Target, a bacterial nucleotidyltransferase: MADRTDLKAALKIVEKYAELLKETMDVKGVYLFGSFVRGGFDEDSDIDVAVISDEFNGDIVDDTLKLMRIRRKVDNRIEPHPFLAKDFNENNPFVRELMSNNIKVA

Starting antibody Fv: VH: QVQLKESGPGLVAPSQSLSITCTVSGFSLTDYDVHWVRQPPGKGLEWLGVILNLGLKFYNSALMSRLSINRDNSKSQVFLKLNSLQTDDTAIYYCARGGPLFANSPDYWGQGTLVTVSA VL: DIQMTQSPASLSASVGETVTITCRASENIFFNLAWYQHKQGKSPQLLVYNLMFLAEGVPSRFSGSGSGTQFSLKINSLQPEDFGSYYCQHTVSSRRTFGGGTKLEIK

This is the structural model for those sequences.
């Protein structure tokens, strides 16, 4: 069962990830979501992170790989989800779900 | 240094519209969310809505038919508009900065501006 | 909508005492809870976010705890500047409901 210590650790990991992302790209937002904010995670759970930037090219595979190259310097449990800033709006069903339960880290 | 300041009309008649401007300094509206909160006399705090750094907006569901939030990033201003005023809309209105270091929770608040809705 | 029930509505205490204020949510809000201090004539001030993290500049005598639907703000060794009103707020989704407040008065 998830507890306060595990969330605190996940936030610290995502904060470091956000710092590294900002060194390499223009980051418009970083959100922790998924099981770590709902409290249903364990030590094997992915750390779901939404990353918003104008610098993504819009190809989900390429954009995700860019984010994964950076996560290896932090924690391999990070599961990055790239978004173009223009696609981060209320018409996107994933954005609506994300905004229902998240912690904005950056 | 981070500052927010509300500017509103003071006294407004019922059925009219309320417009309040939040002028910010020390940060960019493209980097931080801005929340609106009010406190009626003798009552607790009531969250009104938020505009995110990316421009997405969310409103208190009880007020959303009468409420809009807009901004002008180049002027560092956020605007609150509340239509069809009633006397129970009398309150101190605050704007407050949220994101990214404090996870959706407003950290810096304006001093507030009192708006009285009276015939 | 998620309702926040805060208790007690008012509380009297002396400098040096320890107090606890509670907040109950109508449904599971996970870690999505904040605490604010609001003194008359001042703006509200964030104390605790995401259940247990202290905002910048907040003394360590403040602490937040709880889980699911039951939450507490504890203030150890009260100081004169701690008297005022306290509010919890859920931060789940786009809606952000405050509790009814607790007025902490000097005894």

The site combines a target strand around K104 with neighbouring helices and loops. VH loops meet K104, K28, F88 and M99, while VL loops reach R38 and the helix bearing L7 and L11.

Binder residues carry VH or VL, and target residues have no prefix. Numbering is sequential along each chain. The reference is the best design so far, initially the starting Fv. Every structure and binding outcome here is a computed prediction, with nothing measured.

## Trial 1

Problem: How should VH N53Y with VH P100M rank against the reference?

Solution: Far below it in predicted binding. In the reference, VH N53 hydrogen-bonds to K104 and the K28 backbone, while VH P100 grazes the K104 strand. The variant cannot be placed reliably. Tyrosine may be too large to reproduce asparagine's bonds, but either replacement could be responsible.

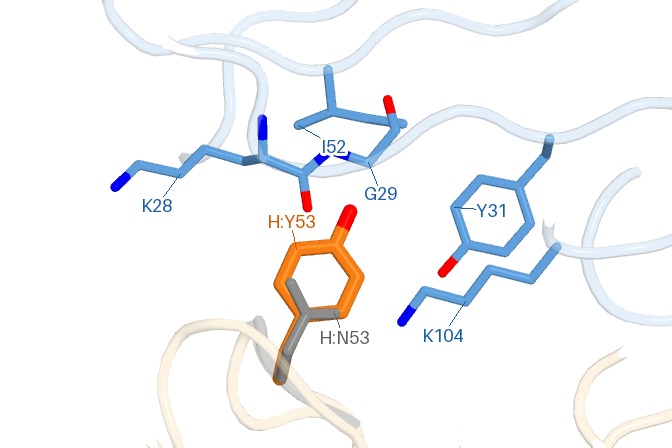
VH N53Y overlaid on the reference pose near K28 and K104, with the old side chain gray, the new one orange and target residues blue. The close-ups each come from a single predicted structure, whose polar contacts are dashed; some don't hold up in repeat predictions, and the text doesn't count them.

## Trial 2

Problem: What's the likely effect of VH D33S with VH L56Y?

Solution: Likely a large loss in binding. VH D33 forms a salt bridge with K104, and VH L56 rests against N89 and E90. No dependable pose emerges, plausibly in part because serine lacks the charge to pair with lysine.

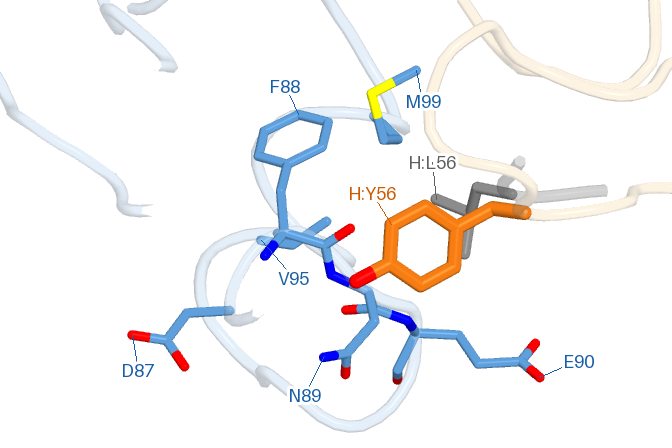
VH L56Y overlaid on the reference pose near N89 and E90.

## Trial 3

Problem: Is VH L56H with VL F31W predicted to strengthen or weaken binding?

Solution: Predicted to weaken it greatly. A more polar side chain replaces the leucine against N89 and E90, and a larger ring replaces the phenylalanine against L7. The pose is uncertain, so the new contacts are unknown.

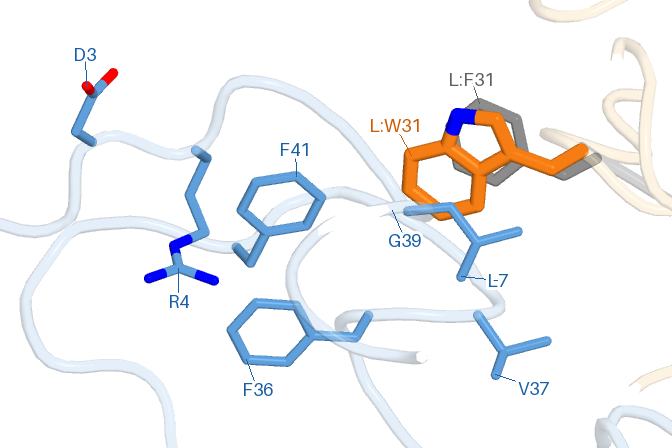
VL F31W near L7, F36 and F41.

## Trial 4

Problem: Where should VH P100S with VH F102W rank?

Solution: Far above the reference in predicted binding. VH F102 has no stable contact, whereas VH W102 nestles among L11, V14, E15, L32, I103 and V105, hydrogen-bonds to E15 and pairs backbones with V105. Its broad ring seems to suit this largely hydrophobic patch between helix and strand.

VH S100 adds a backbone hydrogen bond to K22, and removing proline may let CDR-H3 settle differently, so the credit cannot be divided. Both replacements carry forward.

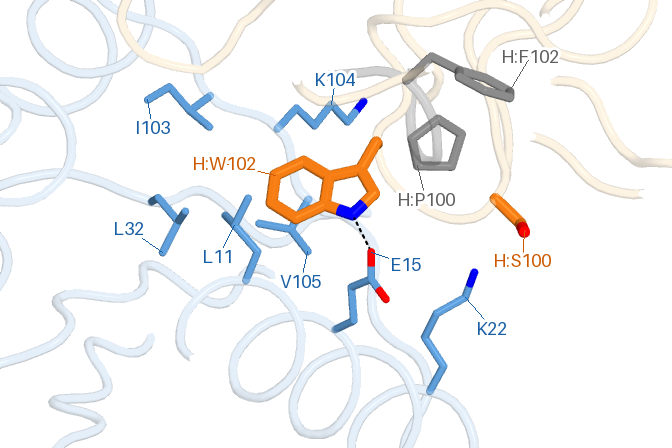
VH F102W and VH P100S near L11, E15, K22 and V105.

## Trial 5

Problem: What's the likely effect of VH N104L with VL L51V?

Solution: Likely a large loss in binding. VH N104 only brushes N102 and K104, as VL L51 does L7. The variant has no reliable pose, which these faint contacts do not explain.

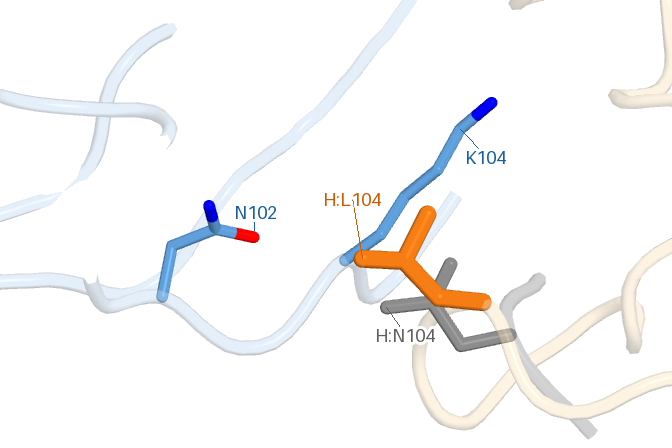
VH N104L near the target's N102 and K104.

## Trial 6

Problem: Should VH L52D with VL F53L strengthen or weaken binding?

Solution: Predicted to weaken it sharply. VH L52 skims Y31, M99 and K104; aspartate skims only Y31 and K104, forming no salt bridge. VL L53 keeps the phenylalanine's contacts with K8 and L11 but loses K12. An unpaired charge at the interface may be the cost.

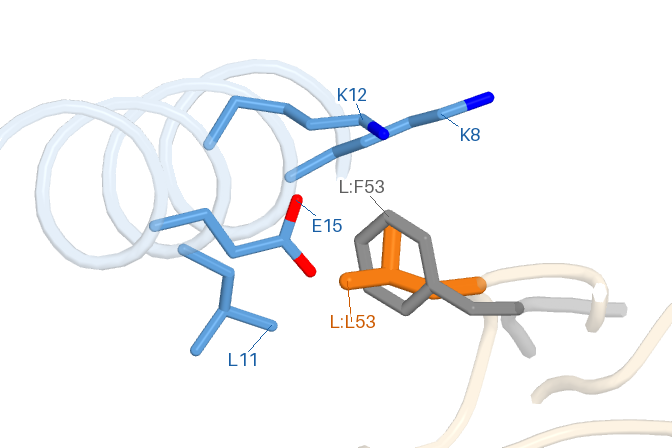
VL F53L near K8, L11 and K12.

## Trial 7

Problem: How should VH W102A with VH A103V rank?

Solution: Far below the reference in predicted binding. Alanine cannot fill the tryptophan's hydrophobic patch, and branched valine may crowd the backbone hydrogen bond between VH A103 and K104. Without a trustworthy pose, both explanations remain inferences.

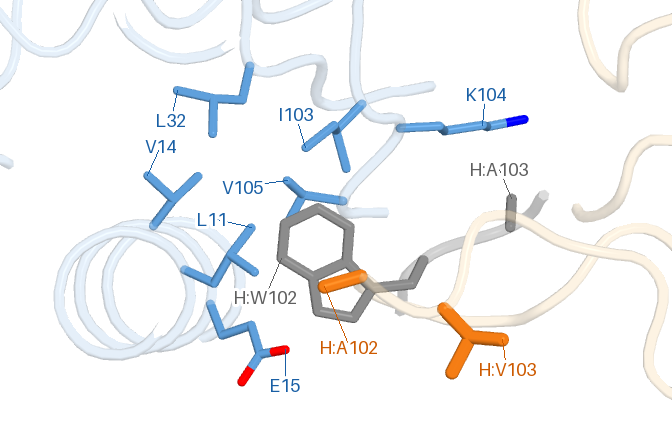
VH W102A and VH A103V near L11, K104 and V105.

## Trial 8

Problem: What's the likely effect of VH D33G with VH L54R?

Solution: Likely a large loss in binding. Glycine removes the acid that pairs with K104. Arginine replaces a leucine lying against K28 and F88, and might be repelled by K28. The model finds no convincing placement.

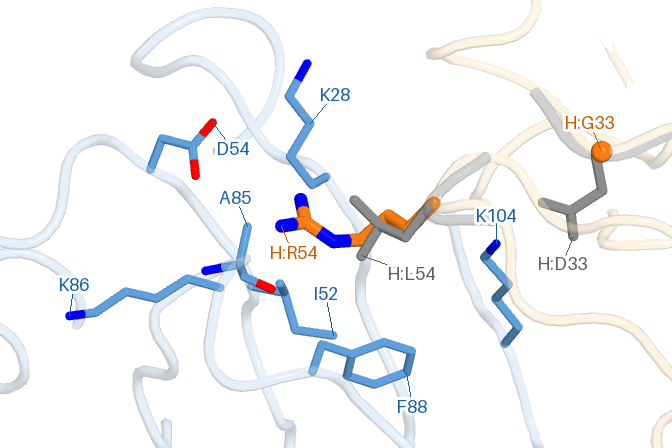
VH L54R and VH D33G overlaid on the reference pose near K28, F88 and K104.

## Trial 9

Problem: Is VH L54W with VH A103M predicted to strengthen or weaken binding?

Solution: Predicted to weaken it greatly. Both enlarge side chains already touching the target, VH L54 at K28 and F88 and VH A103 at K104. Crowding is plausible, though the pose is unresolved.

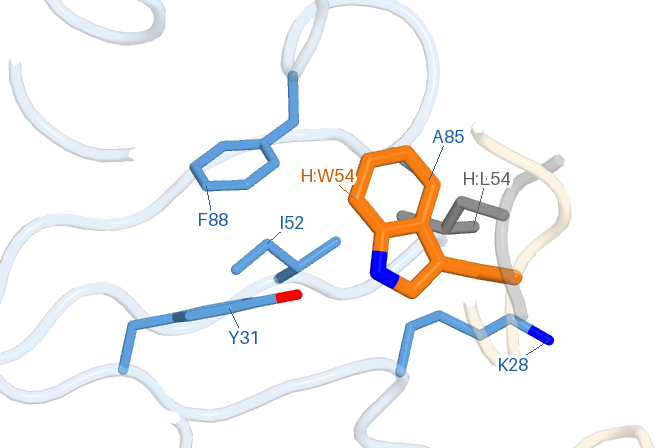
VH L54W near K28 and F88.

## Trial 10

Problem: Where should VH W102F with VH A103P rank?

Solution: Below the reference in predicted binding. Phenylalanine stays in the patch but loses V14, L32 and the E15 hydrogen bond. Proline touches K104 and A106 but has no amide hydrogen, and the backbone bond to K104 disappears. Either loss could matter.

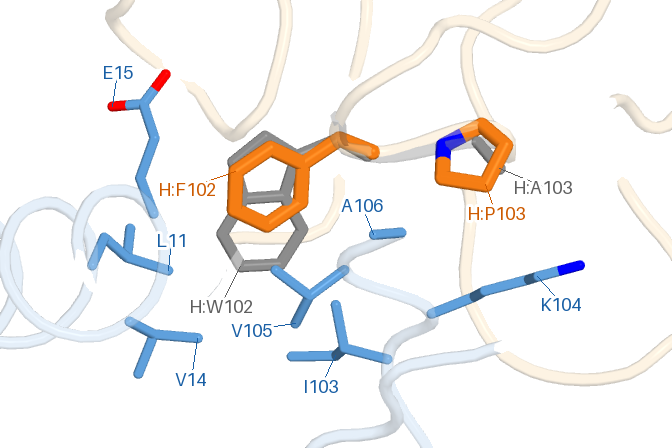
VH W102F and VH A103P near V14, E15 and K104.

## Trial 11

Problem: What's the likely effect of VH P106A with VL F53L?

Solution: Likely a gain in binding. VL L53 again keeps K8 and L11 and loses K12. VH position 106 has no stable contact before or after, yet VH A103 gains a backbone bond to V105 and contact with A106, and VH L56 reaches M99. Removing proline may help CDR-H3 align with the strand.

Both replacements carry forward. Since VL F53L is tolerated here, VH L52D looks the likelier cause of the loss in trial 6.

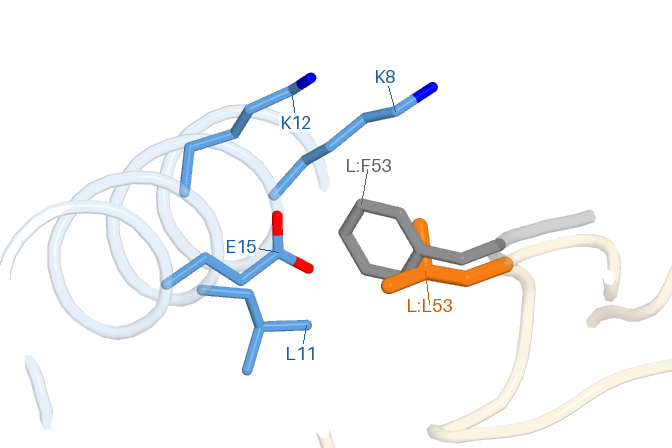
VL F53L beside K8, L11 and K12.

## Trial 12

Problem: Should VH L54M with VL L51D strengthen or weaken binding?

Solution: Predicted to weaken it sharply. Methionine keeps F88 but trades K28 for Y31. VL D51 forms a salt bridge with R4, where leucine only grazes L7. However, VH A103 loses its hold on V105 and A106, which may outweigh the new charge pair.

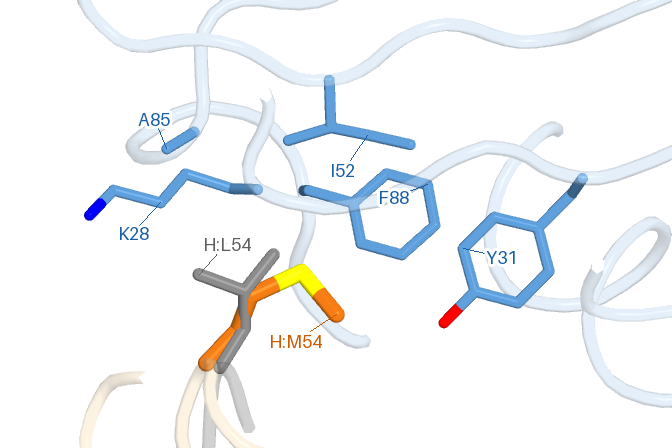
VH L54M near K28, Y31 and F88.

## Trial 13

Problem: How should VH W102A with VL I29V rank?

Solution: Far below the reference in predicted binding. Alanine keeps none of the tryptophan's contacts, and neighbouring hydrogen bonds to K22 and V105 vanish. VL position 29 has no stable contact either way, so the missing ring is the likelier cause, though it is not tested alone.

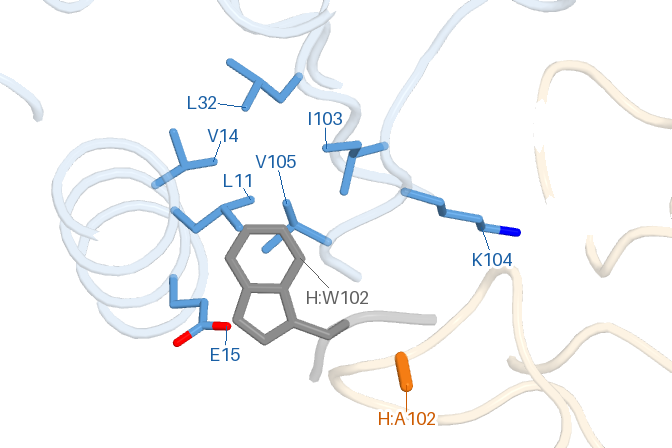
VH W102A near L11, V14, L32 and V105.

## Trial 14

Problem: What's the likely effect of VH L101I with VL S94T?

Solution: Likely a gain in binding. VH L101 lies against E15 and E19; isoleucine shifts along the helix to A18, E19 and K22. VL S94 merely brushes M99 and N102, whereas threonine hydrogen-bonds to N102 and the M99 backbone and presses against M99. Its extra methyl may add packing while orienting the hydroxyl.

VH W102 loses its E15 hydrogen bond, suggesting that bond is dispensable. Both replacements carry forward.

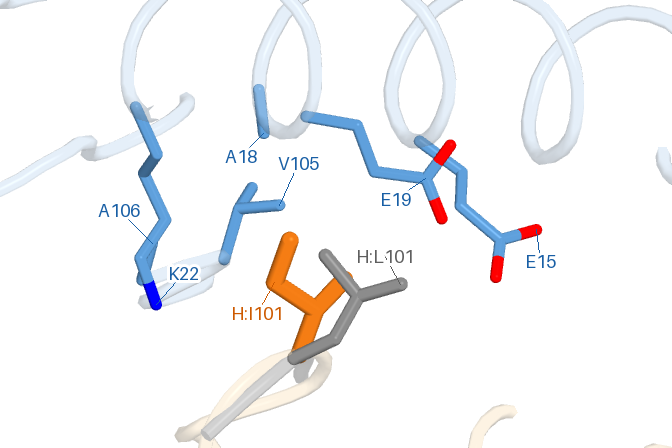
VH L101I near A18, E19 and K22.

## Trial 15

Problem: Is VH W102F with VL T94S predicted to strengthen or weaken binding?

Solution: Predicted to weaken it greatly. The smaller ring again misses V14 and L32. Serine retains only a backbone bond with M99, losing the packing there and the N102 bond. Both replacements plausibly contribute.

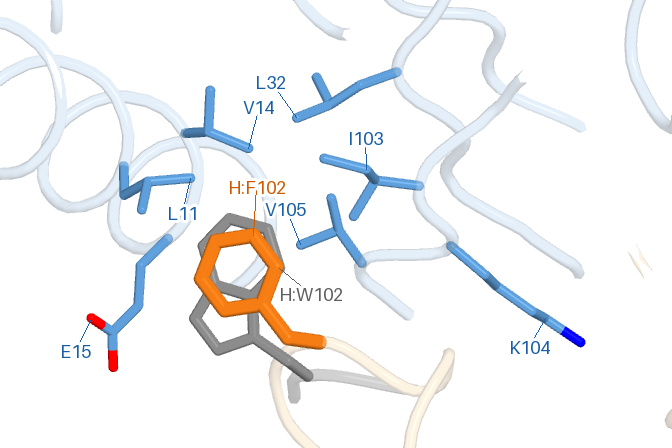
VH W102F near L11, V14 and L32.

## Trial 16

Problem: Where should VH I101T with VL T94I rank?

Solution: Far below the reference in predicted binding. The more polar VH T101 touches E15 instead of A18, E19 and K22. VL I94 keeps its packing and backbone pairing with M99 but, lacking a hydroxyl, loses the other bonds to M99 and N102. Either change in polarity may be costly.

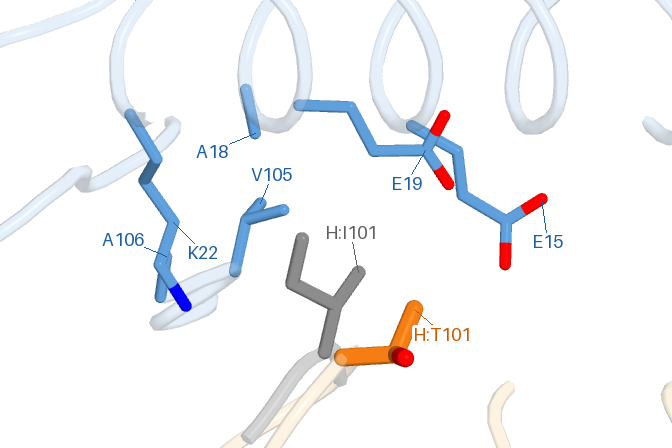
VH I101T near E15, A18 and E19.

## Trial 17

Problem: What's the likely effect of VH K57I with VH I101V?

Solution: Likely no real change in binding. VH K57I gives up a faint contact with E90. Valine loses isoleucine's close fit against A18, E19 and K22 and only skims the target, suggesting that fit is not essential. The reference stays.

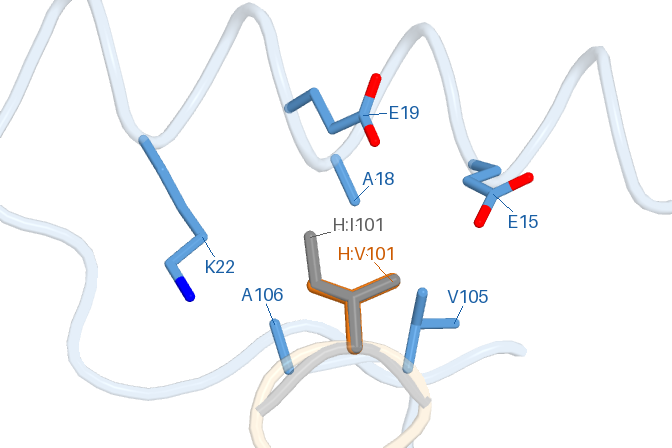
VH I101V near A18, E19 and K22.

## What the target wants

The best design carries VH P100S, VH L101I, VH F102W, VH P106A, VL F53L and VL S94T. It has a confidently modelled interface and is predicted to bind far better than the start.

Its sequence: VH: QVQLKESGPGLVAPSQSLSITCTVSGFSLTDYDVHWVRQPPGKGLEWLGVILNLGLKFYNSALMSRLSINRDNSKSQVFLKLNSLQTDDTAIYYCARGGSIWANSADYWGQGTLVTVSA VL: DIQMTQSPASLSASVGETVTITCRASENIFFNLAWYQHKQGKSPQLLVYNLMLLAEGVPSRFSGSGSGTQFSLKINSLQPEDFGSYYCQHTVSTRRTFGGGTKLEIK

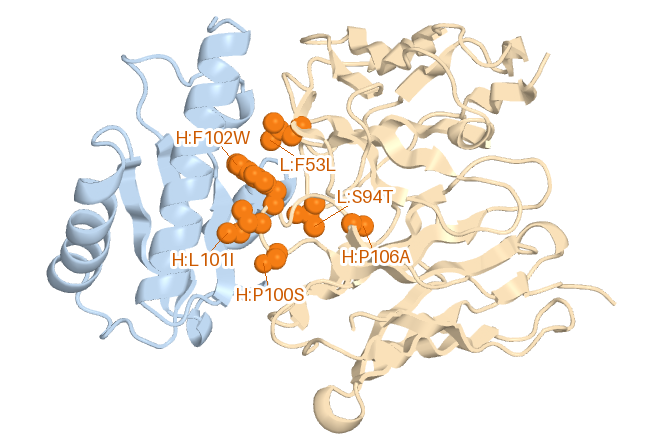
The final complex, with the target pale blue, the binder pale orange and replaced side chains as orange spheres.

The predictions favor tryptophan at VH 102, filling the patch formed by L11, V14, L32, I103 and V105. Around it, they favor alanine at VH 103 for backbone pairing with the strand, small non-proline residues at VH 100 and VH 106, and isoleucine or valine at VH 101. At VL 94, threonine offers both packing and a hydroxyl for M99 and N102.

They also favor keeping acidic VH D33 and polar VH N53 at K104, and VH L54 against K28 and F88. They disfavor shrinking VH 102, enlarging VH 54 or VH 103, and placing an acid at VH 52. Because every trial pairs two replacements, each single-position preference remains an inference.